# Shaping a minibinder against a MazG domain protein

Target, NTP pyrophosphohydrolase MazG putative catalytic core domain-containing protein: MTDTNYEEAIGQWHRDRNLIDGSTDKDQYMKLIQEAGELSDSLCKGKDIRDDIGDMMVVLINIMVRNNLTMKECLSVAYDDIKDRRGKMVDGVFIKEGDN

Starting minibinder, 94 residues: NNFLVAALYLAFEFLAEQADDKTLDLADKLVDKDKTLNKDGKKTLHEFIKLVKEKKKNGTADEKKLLKVLKKIAADKKKRKALFRIFQEALRNQ

Computed backbone of the complex, before any changes:
């Protein structure tokens, strides 16, 4: 099985179309807002959200490439922030450890 | 849906903070040239841009008018798609 590196492939897709130097973080943020609204619409209608999630990630990859960031870097920062938080969802309520 | 209105409100706040006057003027011209909007759609998006200009200039905008405009845009996929397309193009030229 050949594992497609989708981050690299999508980054190259942007470069091939001059979407890195030819766009800005501000215009891509507008697109991210649009995609977030589309995801909300799909969720309200009970539709398949794979396209909506993927479309948001395509926008995030654009911003990352323009800013010389990788997904690994961003996710590692995010994971470090959350990895030691404790608790779990019980019957629709998030219960922190010791809060039972 | 209220989430679409919330996304549009976020777009409004972002534009008031980040779009300069030339970008907003270009957006008005792009609304006029848009091939997907009818007359009501163009009027609605011109009013949206006017509200962004008010917020940018005065620090506030008519919130009742804003909510009405955002609801009209949220309810109409053509208006939503055109709004985001137009401002993406305008911001790329900022």
């Amino acid at each position: 099985m050949t594992d497609t590196n989708y981050e690299e492939a999508i980054g190259q897709w942007h470069r091939d179309r001059n979407l890195i130097d030819g766009s800005t973080d501000k215009d891509q943020y507008m697109k991210l807002i649009q995609e977030a609204g589309e995801l909300s619409d799909s969720l309200c209608k009970g539709k398949d959200i794979r396209d909506d999630i993927g479309d948001m990630m395509v926008v995030l990859i654009n911003i990352m490439v323009r800013n010389n960031l990788t997904m690994k870097e961003c996710l590692s920062v995010a994971y470090d922030d959350i990895k030691d938080r404790r608790g779990k969802m019980v019957d629709g309520v998030f219960i922190k450890e010791g809060d039972n | 849906n209220n989430f679409l209105v919330a996304a549009l409100y976020l777009a409004f706040e972002f534009l008031a903070e980040q779009a300069d006057d030339k970008t907003l003027d270009l957006a008005d011209k792009l609304v006029d040239k848009d091939k997907t909007l009818n007359k009501d759609g163009k009027k609605t998006l011109h009013e949206f841009i006017k509200l962004v200009k008010e917020k940018k200039k005065n620090g506030t905008a008519d919130e009742k008018k804003l909510l009405k405009v955002l609801k009209k845009i949220a309810a109409d996929k053509k208006k939503r798609k055109a709004l985001f397309r137009i401002f993406q193009e305008a911001l790329r030229n900022q």

The site is a mostly helical stretch of the target from G22 to C44, where Y29, M30 and I33 form a hydrophobic patch beside the charged K26, D27 and K31. The binder meets it with helices 1 and 5 and its N-terminal loop. All structures and binding effects here, however believable, are computed and not measured.

Each variant adds one mutation to the incumbent, the best design so far, and is compared with it.

## The helices around target M30

What happens with L15Y, which replaces a helix 1 leucine that rests against target M30?

Result: Predicted binding is weaker, and L15 stays. The variant cannot be placed reliably on the target, so its contacts are unknown. Tyrosine may be too bulky for the space beside the methionine.

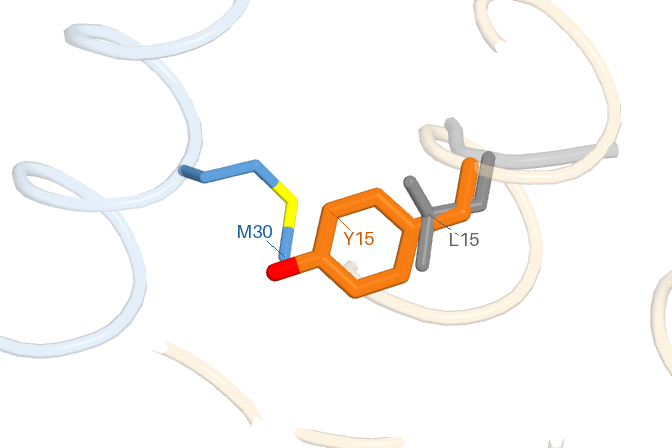
L15Y laid onto the earlier design's pose near target M30, with the old side chain gray, the new one orange and the target blue. These views use one predicted model apiece and draw its polar contacts as dashes; the text follows the consensus of the predictions, so the two can differ.

Binder L91, in helix 5, lies against target K26, D27 and M30. How does the shorter side chain of L91V fare?

Result: The mutation is expected to reduce affinity and is set aside. The modelled complex is too uncertain to show contacts, but valine plausibly falls short of a surface that leucine reaches.

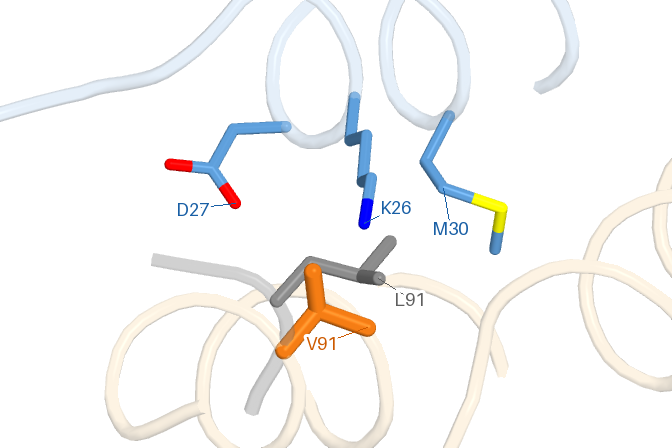
L91V beside target K26, D27 and M30.

What about L91Y, which puts an aromatic ring where that leucine meets target K26, D27 and M30?

Result: This variant is also predicted to bind worse, again without a dependable structure. With both a smaller and a larger replacement disfavored, the position seems to need something close to leucine's size and shape. L91 remains.

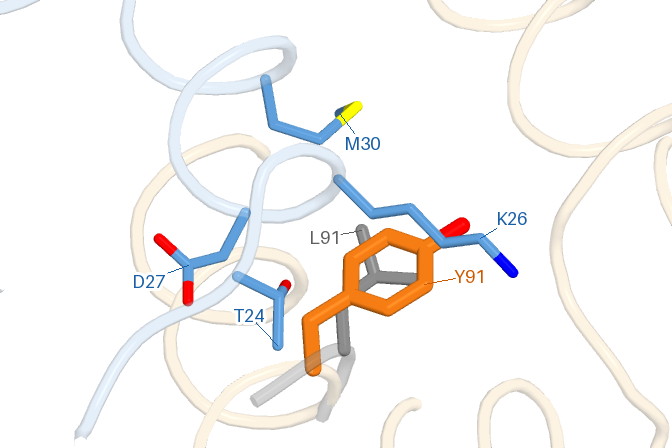
L91Y with target T24, K26, D27 and M30.

Binder L83, also in helix 5, only grazes target M30. Does enlarging it through L83F matter?

Result: The change is predicted to be neutral and is not kept. F83 makes no consistent contact with the target, which may explain why the added hydrophobic surface earns nothing. Binder Q88 loses its hydrogen bond to the backbone of target D27, at no evident net cost.

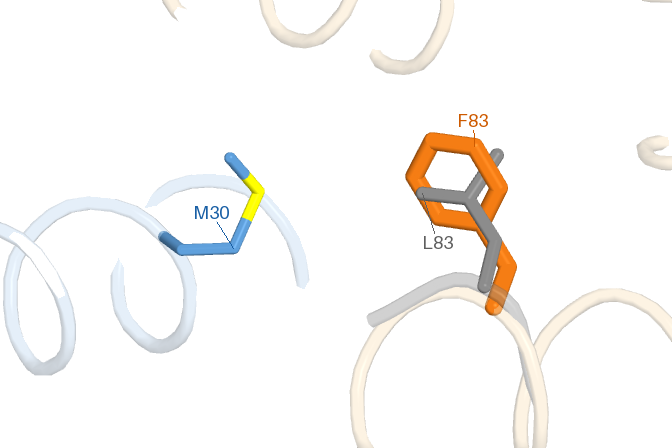
L83F in relation to target M30.

## The start of helix 1 and the rest of the binding face

In helix 1, binder A7 lightly brushes target I33 and G37. What does A7P do?

Result: A7P is expected to enhance affinity, and this variant becomes the incumbent. P7 settles against target G37, while binder Q88 gives up its hydrogen bond to the target D27 backbone. Glycine leaves an exposed spot on a helix that the proline ring may cover well. Proline often disrupts helices, but is probably tolerated this near the start of one.

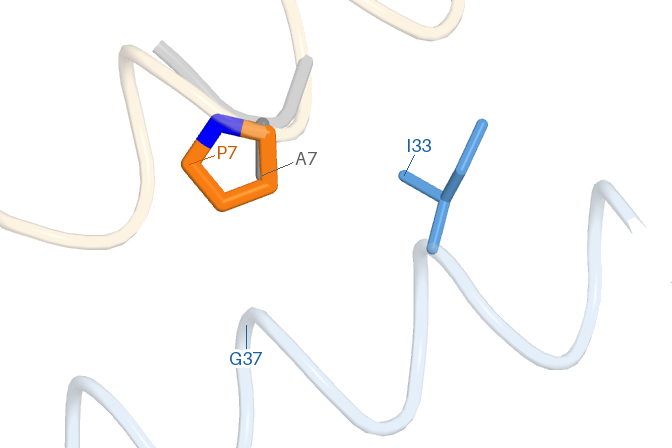
A7P opposite target I33 and G37.

In this incumbent, the binder's loop residue F3 has no lasting contact with the target. What follows from F3P?

Result: Predicted binding is essentially unchanged, so F3 stays. P3 forms a hydrogen bond from its backbone to target S40 and touches target C44. These new contacts bring no clear advantage, and the contacts alone do not explain why.

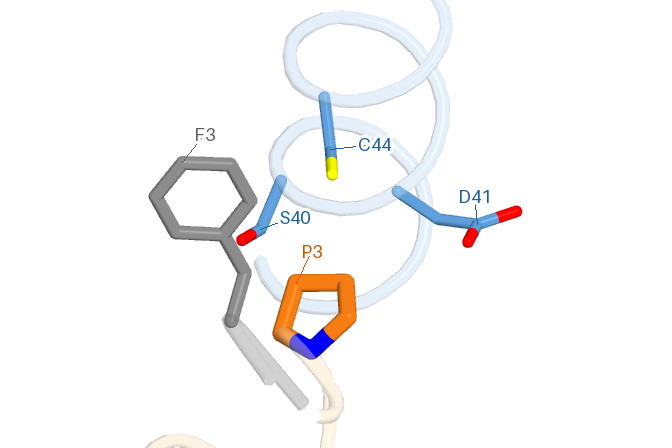
F3P near target S40, D41 and C44.

With P7 in place, binder L91 still meets target K26, D27 and M30. How does L91V behave in this setting?

Result: It is predicted to diminish binding, and leucine is retained. V91 keeps target K26 and D27 but no longer reaches M30, and binder A11 loses its contact with that methionine too. This supports the idea that leucine's length helps the two binder helices close around M30.

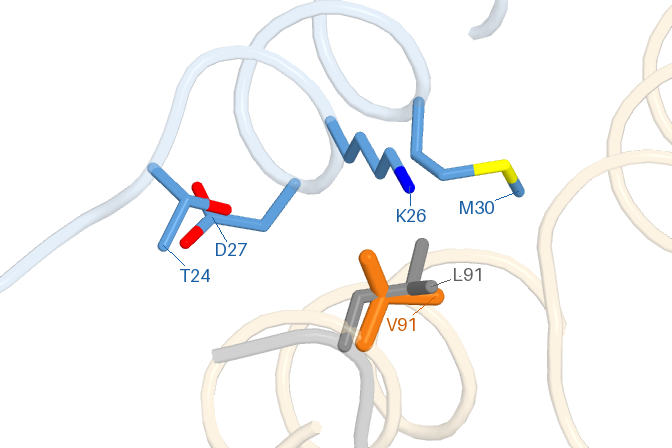
L91V in the P7 background, with target T24, K26, D27 and M30.

Binder L4, early in helix 1, now makes only glancing contact with target S40. What is the effect of L4W?

Result: Predicted binding is stronger, and W4 joins P7 in the incumbent. The tryptophan lies across target Q34, G37 and E38, and the backbone of binder F3 gains a hydrogen bond to target S40. The broad, flat indole probably fills the opening above the glycine while leaning on the methylene groups of the flanking side chains. Polar residues can offer useful nonpolar surface in this way.

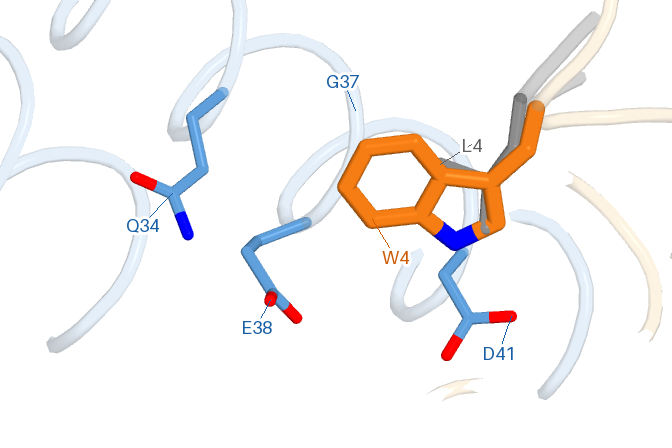
L4W with target Q34, G37, E38 and D41.

Farther along helix 1, binder F14 sits among target K26, Y29 and M30. How does F14V compare?

Result: The variant is predicted to bind far worse and is dropped. V14 touches only target Y29. Elsewhere, binder A11 parts from target I33 and binder F87 from target M30, while binder Q88 trades target D27 for M30. Removing the ring appears to unsettle packing across both helices, even though valine is also hydrophobic.

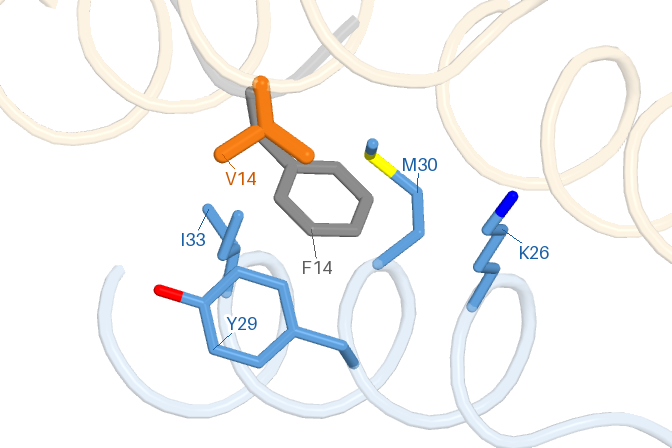
F14V among target K26, Y29, M30 and I33.

Binder F3 now touches target C44 and hydrogen-bonds through its backbone to target S40. What if F3G removes the side chain?

Result: F3G is predicted to boost binding and is carried forward with W4 and P7. The C44 contact goes, the backbone bond to S40 survives, and binder W4 extends its reach to target D41. A more flexible loop may let the tryptophan seat more fully. The neutral proline variant, by comparison, has neither that flexibility nor W4.

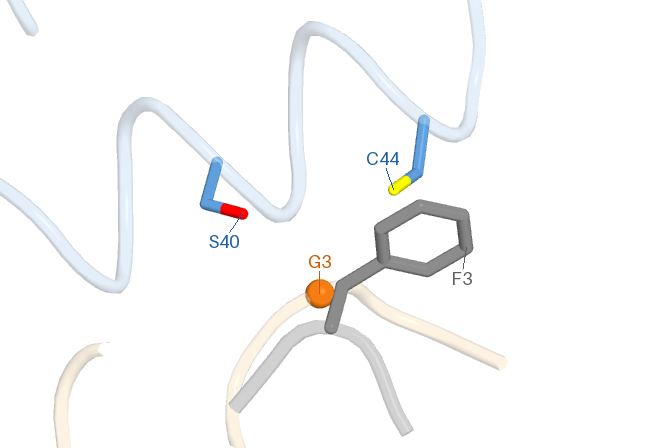
F3G alongside target S40 and C44.

## Helix 4 and the polar edge of helix 5

Binder L70 belongs to helix 4 and has no regular contact with the target. Does L70M make a difference?

Result: Expected affinity is about the same, and the incumbent stands. M70 does not engage the target either. Exchanging similar hydrophobic residues away from the interface presumably leaves the binding face undisturbed.

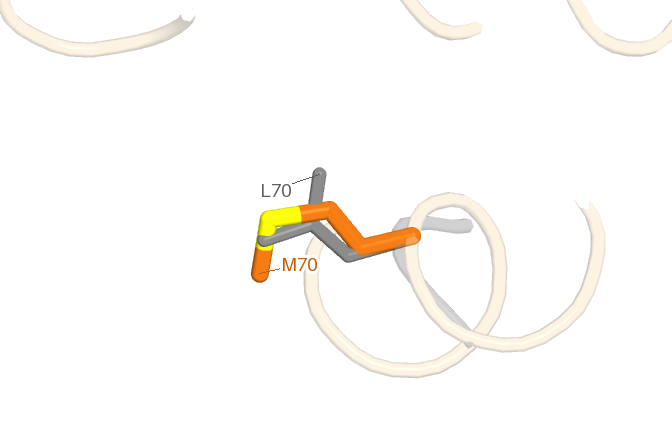
L70M, with no target residue near enough to be drawn.

In helix 5, binder R92 leans on target S23 and D27. What comes of R92A?

Result: The mutation is predicted to be deleterious, so R92 is kept. A92 still touches D27 but loses S23. Arginine's reach probably matters, and its positive charge may complement the aspartate, although no salt bridge is modelled between them.

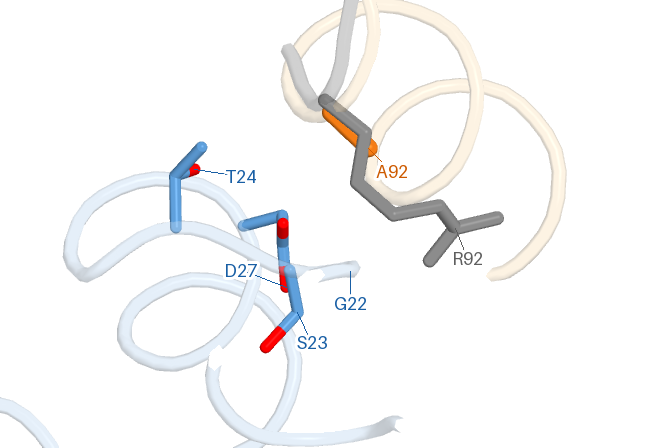
R92A with target G22, S23, T24 and D27.

One helical turn away, binder Q88 contacts target D27 and K31. How does the nonpolar replacement Q88I fare?

Result: The variant is predicted to bind about as well as the incumbent, which keeps Q88. Isoleucine touches the same target residues, suggesting that this position supplies packing without depending on glutamine's amide.

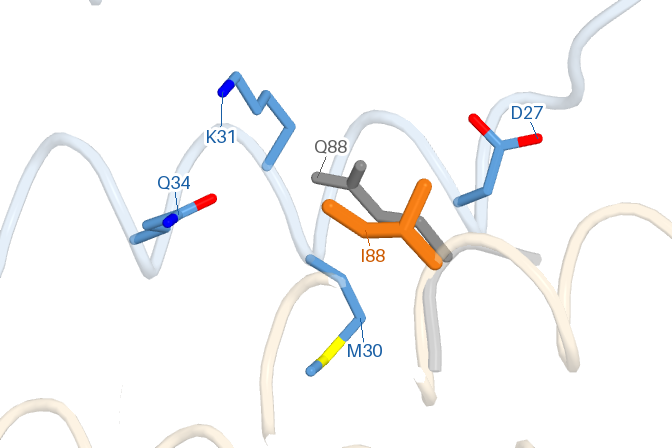
Q88I near target D27, M30, K31 and Q34.

## The face of helix 1

Binder W4 spans target Q34, G37, E38 and D41. What does W4N, a change to a small polar side chain, bring?

Result: W4N is expected to reduce affinity sharply and is not adopted. N4 merely skims target S40, and binder G3 loses its backbone hydrogen bond to that serine. The tryptophan seems both to cover the target helix and to hold the neighboring binder loop in place.

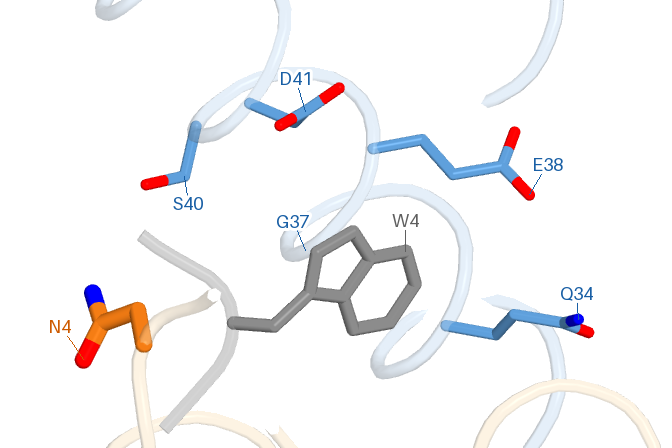
W4N with target Q34, G37, E38, S40 and D41.

What happens when F14H puts a smaller, polar ring where binder F14 meets target K26, Y29 and M30?

Result: Binding is predicted to be weaker, and F14 stays. H14 hydrogen-bonds to the backbone of target K26 and lies against Y29, M30 and I33. Keeping a ring may be why the penalty is milder than with valine, but the hydrogen bond apparently does not repay the cost of placing a polar group in a hydrophobic patch.

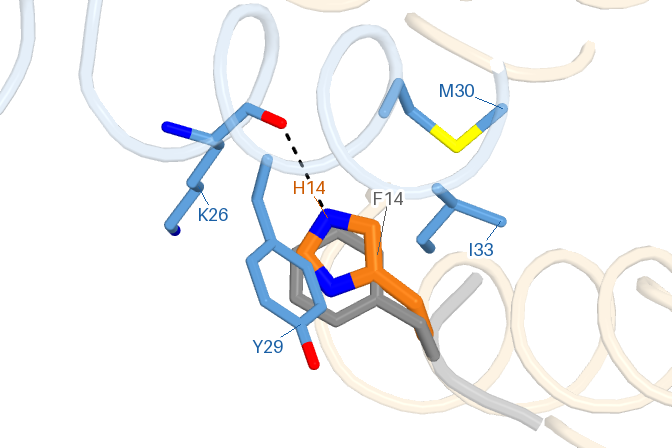
F14H facing target K26, Y29, M30 and I33.

And F14D, which swaps the same ring, beside target K26, Y29 and M30, for a short acidic side chain?

Result: This mutation is predicted to be strongly deleterious, leaving the incumbent unchanged. D14 reaches only target Y29. Binder Q18 loses its hydrogen bond to target K26, and binder F87 leaves target M30 as binder Q88 comes into contact with it. Aspartate likely leaves a gap, as valine would, and its charge is a poor match for the nonpolar surroundings.

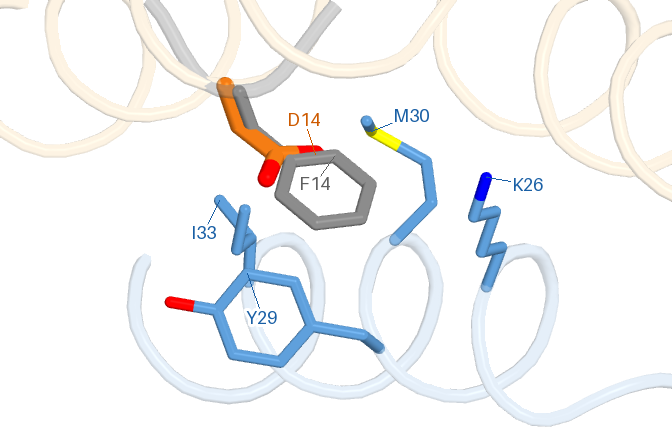
F14D beside target K26, Y29, M30 and I33.

Binder Q18 both touches and hydrogen-bonds to target K26. What does the negative charge of Q18E do?

Result: Its predicted effect is neutral, and Q18 remains. E18 stays against K26 and forms a salt bridge with it. Water competes for charged groups, so the ion pair may be worth little more than the hydrogen bond it replaces.

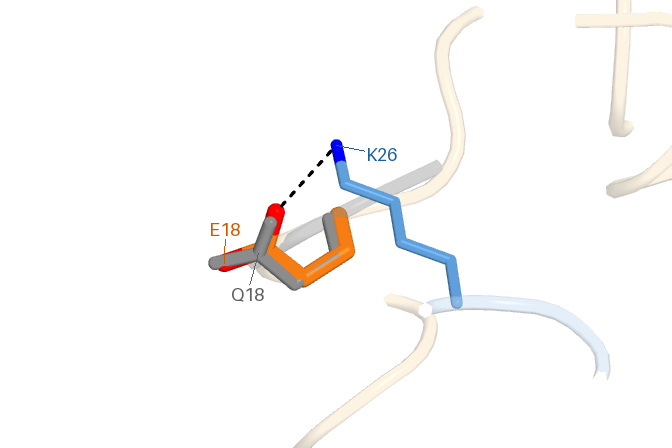
Q18E next to target K26.

How does W4H fare, placing an imidazole where the binder's indole covers target Q34, G37, E38 and D41?

Result: Predicted binding is much weaker, so W4 is retained. H4 still meets G37, E38 and D41 but misses Q34. That modest change in contacts hardly accounts for so large a drop. Together with the leucine and asparagine comparisons, it suggests that the indole's broad nonpolar area is what counts.

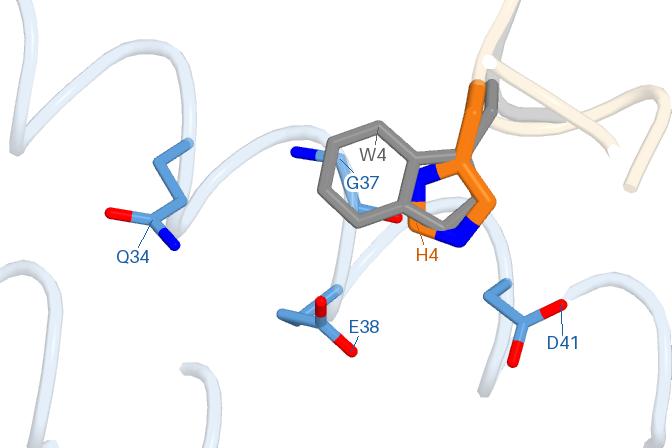
W4H over target Q34, G37, E38 and D41.

## The interface as a whole

The best design overall carries F3G, L4W and A7P, and is predicted to bind far better than the start. Its interface is modelled with confidence and includes a hydrogen bond between the backbones of binder N2 and target D41.

Final sequence: NNGWVAPLYLAFEFLAEQADDKTLDLADKLVDKDKTLNKDGKKTLHEFIKLVKEKKKNGTADEKKLLKVLKKIAADKKKRKALFRIFQEALRNQ

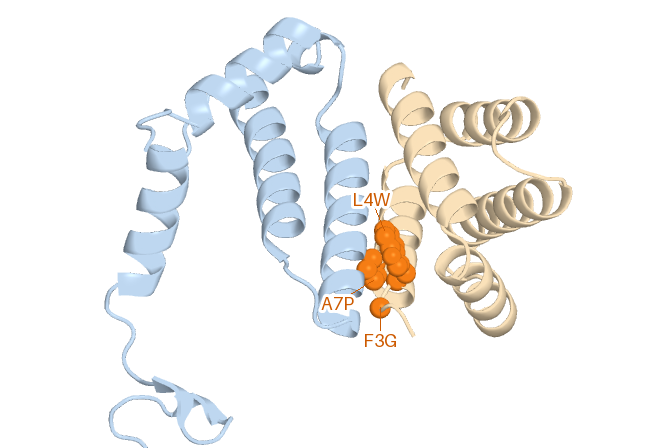
The final complex, with the target pale blue, the binder pale orange and side chains that differ from the start as orange spheres.

The predictions favor a closely fitted hydrophobic core around target M30 and I33. On the binder, position 14 prefers a nonpolar aromatic ring, and positions 15 and 91 prefer leucine to the replacements tried. Binder L10, A11, F84 and F87 complete this core, though no variant tests them.

Near target G37, the favored binder has tryptophan at 4, proline at 7 and glycine at 3, whose backbone bonds to target S40. At the polar edge, binder position 92 does better with a long arginine than with alanine, while 18 accepts glutamate and 88 isoleucine.

The predictions argue against smaller or polar side chains at binder positions 4 and 14, tyrosine at 15 or 91, and shortening 91 or 92. For this target they favor side chains that match the shape of the surface, and an added hydrogen bond or salt bridge does not by itself ensure stronger predicted binding.